Scientist: A methionine in a target loop sits among side chains from two of the binder's helices. The target is the VWFD domain of rabbit zonadhesin, and the design is a 72-residue minibinder.

Target sequence: GVCQVTGDSRYLSFDGSSHPLQGACTYVLAKVCHPNMDLPFFKVSASNEKSSAGGTNAVSLHQVYIEFSGSLVTLQKGNLVLINGTRVALPATSQIRGLNISSSRTHTIVSFWIGAQIKFDGNHVLKITIPAAYYEKVCGICGNYNGEPEDELMMPSDELAASDLEFVKSWKDNNIDPNCQ

Starting binder: QTPEELAEEVLRYVARKVDARFAREIAPEYRQYVRNLMAAGKEVNKEILYNFLSTAYQVYLWEKRLREEQQQ

Modelled complex:
Amino acid sequence: GVCQVTGDSRYLSFDGSSHPLQGACTYVLAKVCHPNMDLPFFKVSASNEKSSAGGTNAVSLHQVYIEFSGSLVTLQKGNLVLINGTRVALPATSQIRGLNISSSRTHTIVSFWIGAQIKFDGNHVLKITIPAAYYEKVCGICGNYNGEPEDELMMPSDELAASDLEFVKSWKDNNIDPNCQ
Amino acid sequence: QTPEELAEEVLRYVARKVDARFAREIAPEYRQYVRNLMAAGKEVNKEILYNFLSTAYQVYLWEKRLREEQQQ
């Protein structure tokens, strides 16, 4: 399954829905939901920033946050990478078991041993690839990866949002960004 | 119930229902993770604890499988 944040500031879900980036906070794109001991947990969140090229309330992708194995990986513009708040040189192959961080041309690539990958262009384009084992096991703005486009606005409450704005706001990551309104 | 008491309850469940050796081996790292959350003022709940343990367990199984393949 593939989820993206595109260059024209839209989320493109695992199941093909498209939503505009809204708000200048940090939002959960994809995380393991209803976890069990058979799959590793991950969470990918991304913050947005106001766009200088857009009108009022226009935003673009700012930073990417990846929670894995009790650690936090932050992907910043210009291929800068933090692990638990400390900058690391790339490639980073031994700091987090089962996870490698590298660069390819201008992209930062996070690779998991299970076949998941997060590719960030160092600016505002993001691609999240997850293997079929996560089918129906994830939630977030990227959707629930169930092949059904009609339930793509599912909020953490298990209710369908009435609008894209309500949907995106419901996935605000208060753990990463607790004081953002 | 304190965050430490909740964390031990979850670890005992994993030891009993999933893998006792894994639970013993992960205990120091898991307990340190809980202390780190508390020191950072972060919430400690069952979901967060299981998210850590599920990942750690899959890494443990992956590393065990690698060792077994090296012995073939």

How do they meet?

Colleague: All structures and binding effects here are inferred by computation, not observed. The binder's third helix lies along the target's loop around that methionine, M37, and reaches target residues F68, S69, R97 and W113. Each candidate is compared with the incumbent, the best design so far.

Scientist: What does W62I do in the third helix?

Colleague: It makes the candidate less likely to bind, by the model. Tryptophan covers the target's G98 and W113, while isoleucine reaches only W113, and the binder's Q58 loses its W113 contact. A broad ring probably covers this patch better.

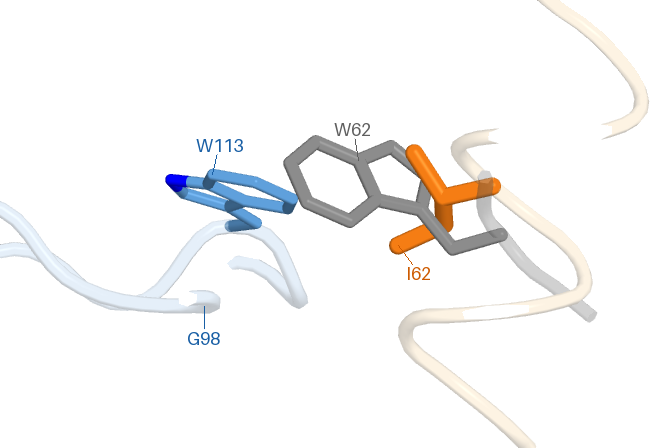
W62I near target G98 and W113, with the old side chain gray, the new one orange and target residues blue. In every panel, a dashed line is a polar contact in that particular model; the text follows the consensus of the predictions, so the two can differ.

Scientist: And V18I, in the first helix?

Colleague: The predicted chance of binding hardly moves. Both residues rest against the target's M37, so the extra carbon seems to add little. The starting design stays.

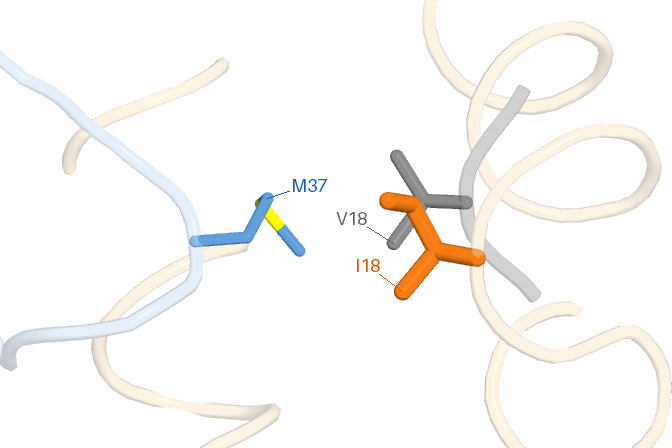
V18I beside target M37.

Scientist: What about K42Y/T55L, in a loop and the third helix?

Colleague: The model finds it far less likely to bind and cannot place it reliably. In the incumbent, K42 only grazes target N175, whereas T55 nestles against target P40, F68 and S69 and hydrogen-bonds to the F41 backbone. T55L is the stronger suspect, but this pair cannot settle that.

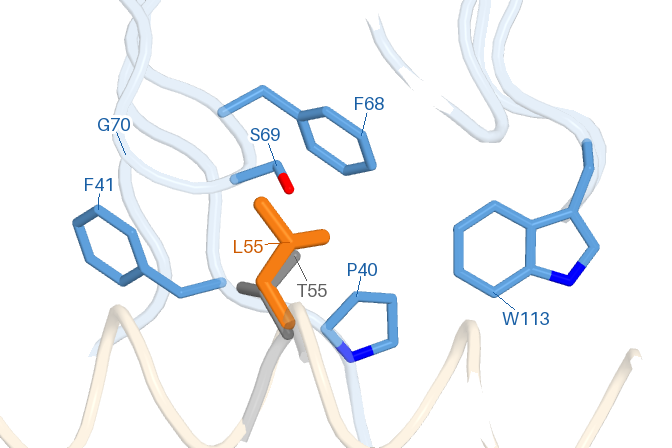
T55L laid onto the incumbent's pose, with target P40, F41, F68 and S69.

Scientist: How does E29D/K42M fare?

Colleague: Binding is less likely, by the model. E29, in the second helix, forms a salt bridge with target R97 that the shorter aspartate does not keep. M42 finds no lasting partner either. Lost reach is a plausible cause, though the replacements are not separated.

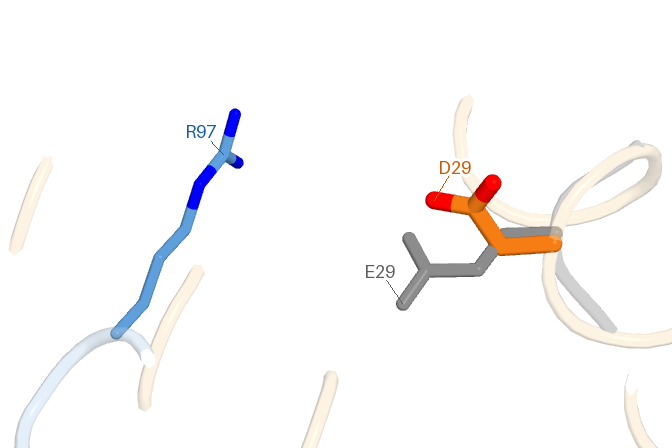
E29D and target R97.

Scientist: Suppose the pair is K42Y/Q58N?

Colleague: That is predicted to be far less likely to bind, with no dependable placement. The binder's Q58 hydrogen-bonds to the backbone of target M37 and D38 and lies against D38, L39, P40 and W113. Asparagine may hold its amide too short for that network, although K42Y could contribute.

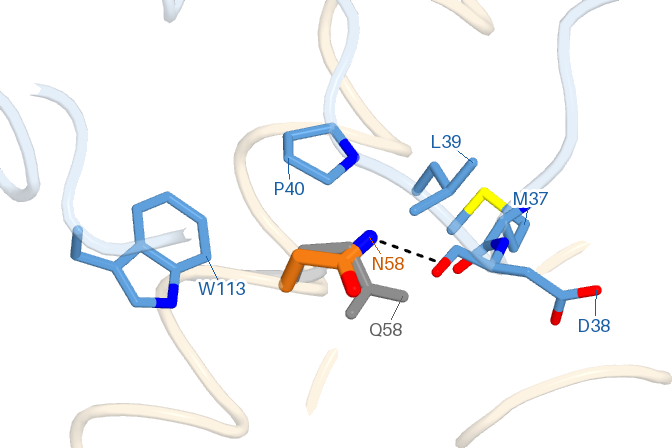
Q58N with target M37, D38, L39, P40 and W113.

Scientist: What happens with T55L alone?

Colleague: By the model it is far less likely to bind, and again its position is uncertain. So this replacement suffices without K42Y. Leucine lacks the hydroxyl that can bond to the target's F41 backbone and has a different shape, but without a reliable structure the cause stays open.

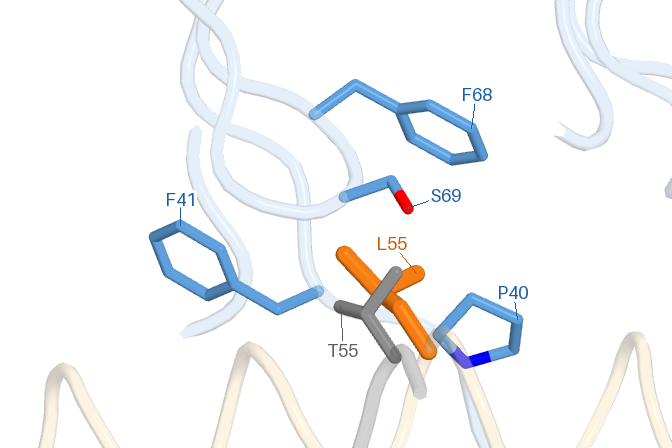
T55L with target P40, F41, F68 and S69.

Scientist: What of Y50L/A56K, both in the third helix?

Colleague: This candidate is more likely to bind, by the model, and becomes the incumbent. Neither original residue has a steady partner. L50 now meets target P35, a good nonpolar match, while K56 lies along target S69 and hydrogen-bonds to it, backbone included. Either could be responsible, and the gain comes despite the binder's E29 losing its salt bridge.

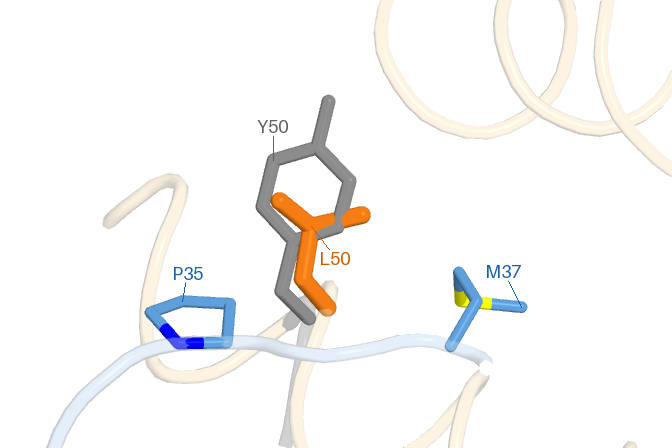
Y50L near target P35 and M37.

Scientist: How does Q58G compare with that?

Colleague: Binding becomes far less likely in the model. Glycine only brushes target W113, giving up glutamine's bond to the M37 backbone and its packing along D38 to P40. The binder's T55 also loses target P40. Glycine can loosen a helix too, but the lost contacts suggest that Q58 is an anchor.

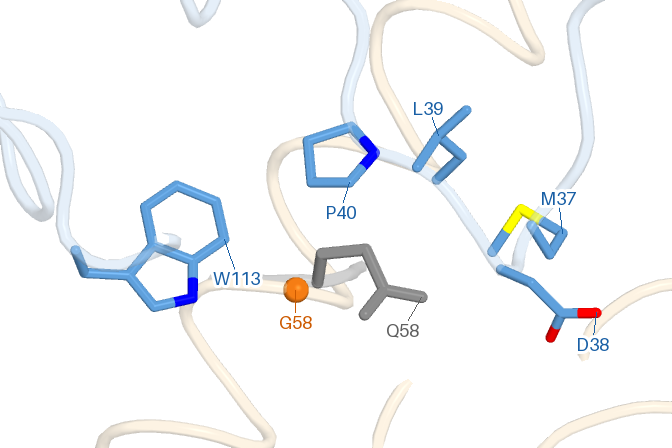
Q58G with target M37, D38, L39, P40 and W113.

Scientist: Does L53M, in the same helix, change anything?

Colleague: The model rates it about as likely to bind, so the incumbent stays. Leucine and methionine both touch target M37, and either nonpolar chain appears adequate.

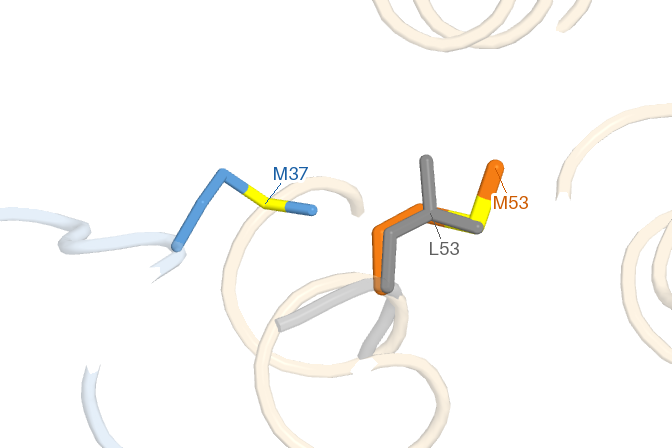
L53M beside target M37.

Scientist: And V14W, in the first helix?

Colleague: Predicted binding is essentially unchanged, and it is not kept. Tryptophan contacts target M37 as valine does, but the binder's Y57 loses its own contact there. The bulk may simply trade one contact for another.

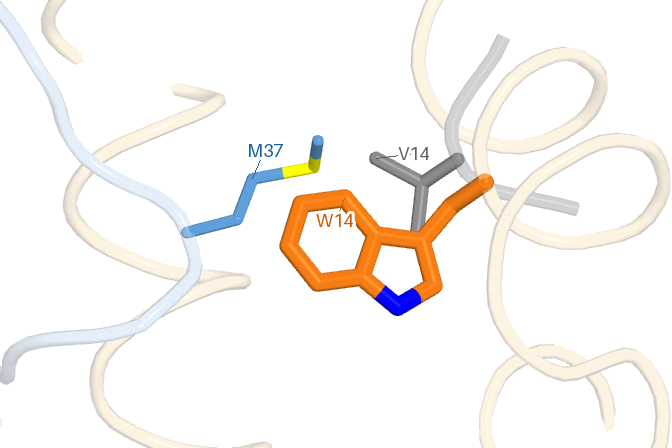
V14W beside target M37.

Scientist: What does the third-helix pair F52H/K56N do?

Colleague: It leaves the design less likely to bind, by the model. F52 lies on target G70, whereas the more polar histidine makes no steady contact. Asparagine drops lysine's bonds and packing with target S69 and just skims R97. Both losses affect the same target loop, and their shares are unknown.

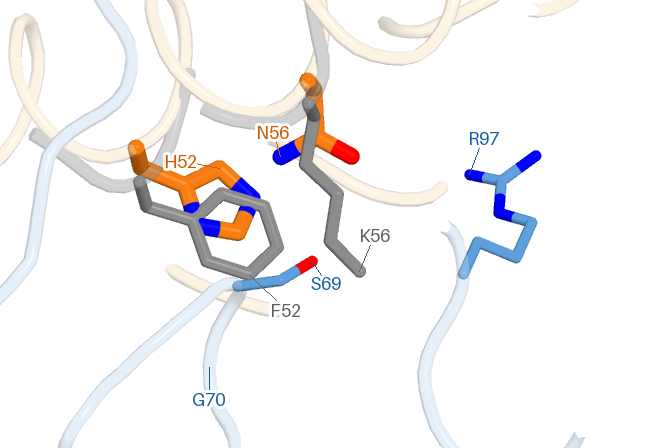
F52H/K56N with target S69, G70 and R97.

Scientist: What about V59E, further along?

Colleague: The model makes that less likely to bind as well. Valine sits against target W113. Glutamate instead hydrogen-bonds to target S69 and touches R97, without a salt bridge. The new polar contact apparently does not repay the lost hydrophobic one.

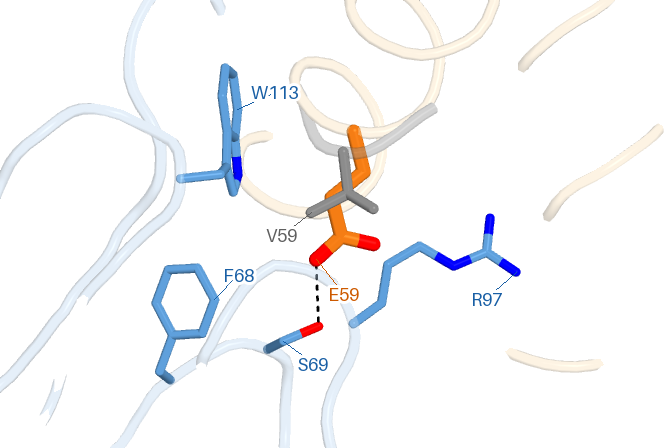
V59E with target F68, S69, R97 and W113.

Scientist: How does T55W fare?

Colleague: It is more likely to bind, by the model, and takes over as incumbent. Tryptophan keeps target F68 and S69, gives up P40 and the F41 bond, and reaches L99, F112 and W113. On the binder, S54 now bonds to the F41 backbone, F52 shifts from G70 to S69, and K56 loses its S69 bonds. Wider hydrophobic contact may outweigh those losses. Size alone evidently cannot explain the leucine result.

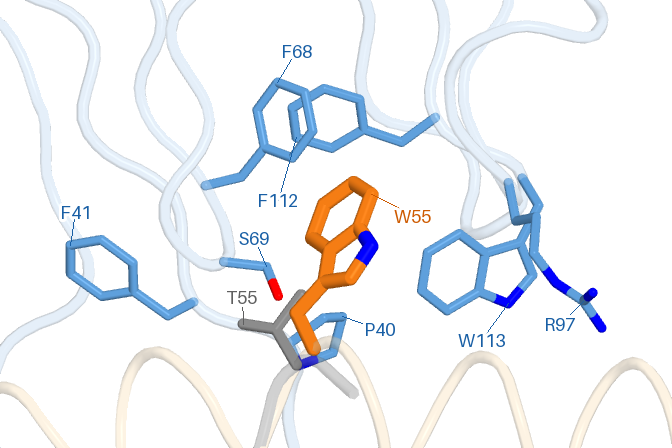
T55W with target P40, F41, F68, S69, F112 and W113.

Scientist: And L50Y/E63D, toward opposite ends of that helix?

Colleague: The predicted likelihood of binding falls sharply. Tyrosine touches target M37 instead of P35, and the binder's E47 also loses P35. D63 keeps the salt bridge to target R97, and binder W55 even gains P40 and G98. Uncovering P35 may be the cost, but the shorter acid could matter too.

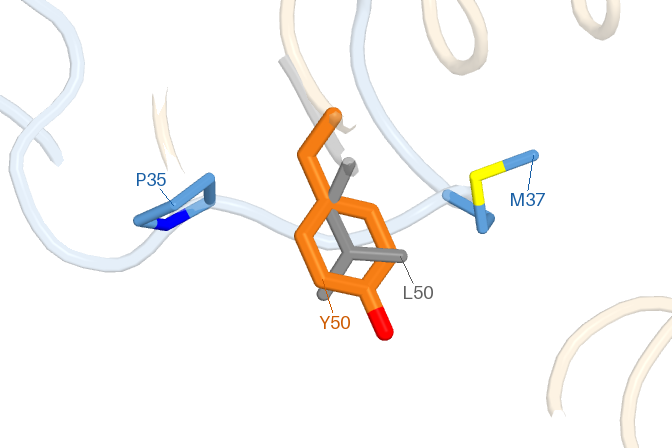
L50Y near target P35 and M37.

Scientist: What does V18F/W55A give?

Colleague: A new incumbent, more likely to bind by the model. F18 keeps the contact with target M37. Alanine retains only target F68 and S69, yet the binder's K56 recovers its S69 bonds and F52 returns to G70. The small residue may let its neighbours settle, or phenylalanine may cover M37 better; neither replacement is tested alone.

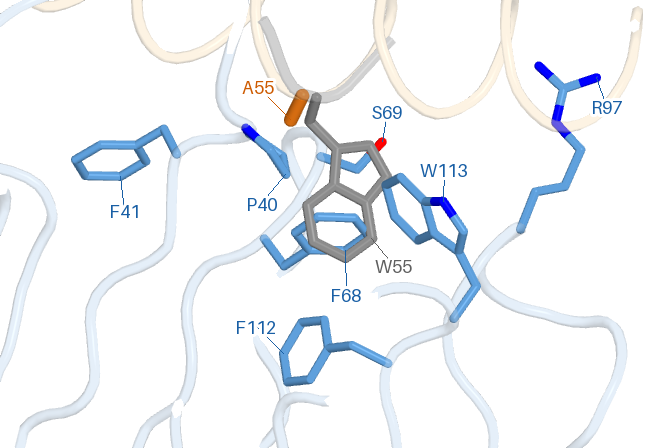
W55A with target F68, S69, F112 and W113.

Scientist: What about N51F/E63Y, in the third helix?

Colleague: By the model, that candidate is far less likely to bind. F51 adds target V32, H34 and P35 to asparagine's contact with F41, and binder F52 gains S69. Y63 still touches target R97 but cannot form glutamate's salt bridge. Losing the charge pair may outweigh the added packing, or F51 may fit poorly.

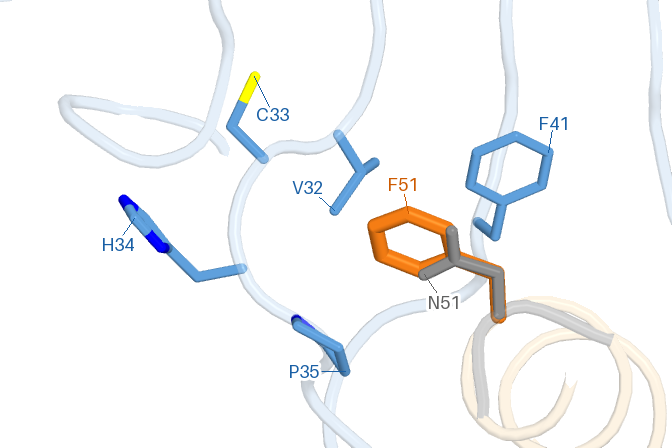
N51F with target V32, H34, P35 and F41.

Scientist: And A55I/Q58A?

Colleague: Its modelled chance of binding is far lower, and no placement is trustworthy. Alanine cannot supply Q58's bonds to the target's M37 and D38 backbone, which fits the glycine result. Isoleucine may also sit badly against target F68 and S69, but its share is unclear.

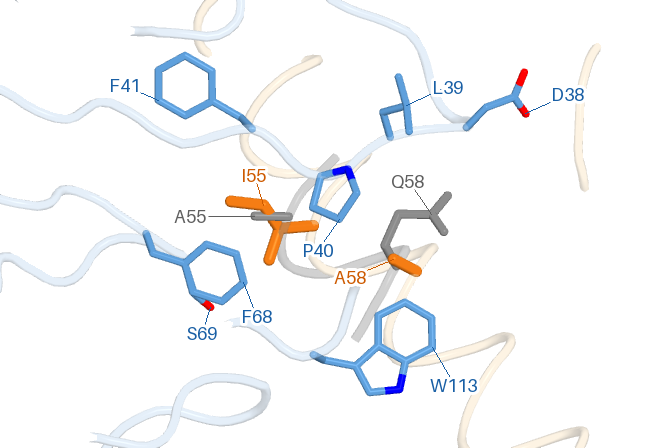
A55I/Q58A with target D38 to F41, F68, S69 and W113.

Scientist: How does S54D do, in the same helix?

Colleague: It is less likely to bind, by the model. Aspartate keeps serine's contact with target M37 and bond to the F41 backbone, adding an M37 backbone bond and packing on P35 and F41. However, binder E47 and L50 lose target P35, with E47 pairing with target K31 instead, and binder L53 loses M37. The charged group seems to disturb nearby nonpolar packing.

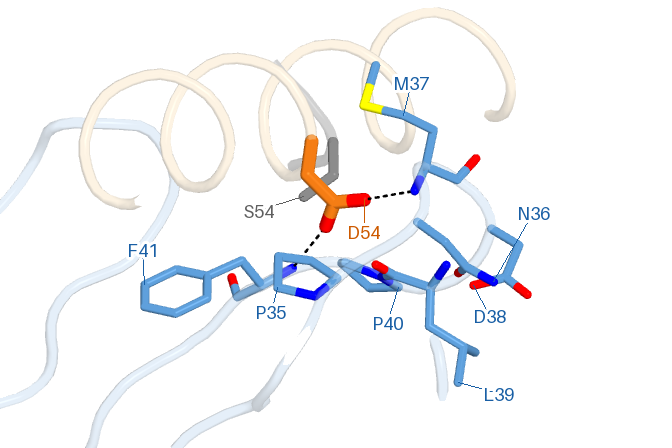
S54D with the target loop from P35 to F41.

Scientist: Which design comes out best?

Colleague: The incumbent carrying V18F/Y50L/T55A/A56K relative to the start. By the model it is far more likely to bind than the starting design, and its interface is predicted with confidence.

Final binder: QTPEELAEEVLRYVARKFDARFAREIAPEYRQYVRNLMAAGKEVNKEILLNFLSAKYQVYLWEKRLREEQQQ

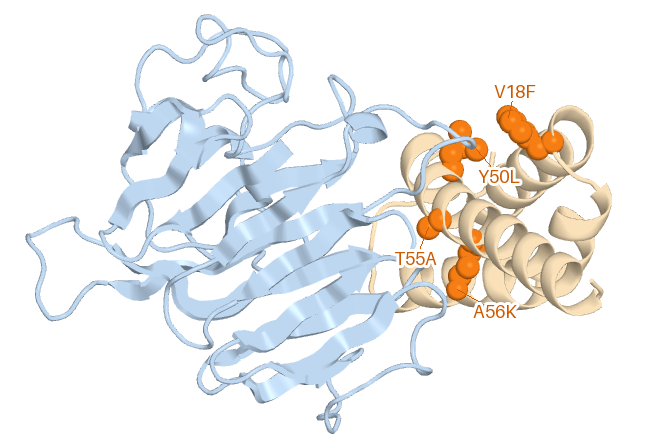
The final complex, with the target pale blue, the binder pale orange and the changed side chains as orange spheres.

Scientist: So what does this target want from a binder?

Colleague: The predictions favor nonpolar cover for the target's M37, from binder positions 14, 18, 53 and 57, with some freedom of size at the first three. They favor glutamine at 58, reaching the backbone of that loop, with a small, neutral serine at 54. The target's W113 is best served by valine at binder position 59 and tryptophan at 62.

With less certainty, because the evidence comes from paired replacements, they favor binder L50 on target P35, N51 on F41, F52 on G70, K56 on S69 and E63 opposite R97. Position 55 follows no simple size rule: tryptophan does well, as does alanine alongside F18, while leucine does poorly in the starting design.

The changes to avoid are shortening Q58, shrinking W62 and putting acids at 54 or 59. Added contacts are no guarantee of better predicted binding when they come at the expense of existing ones.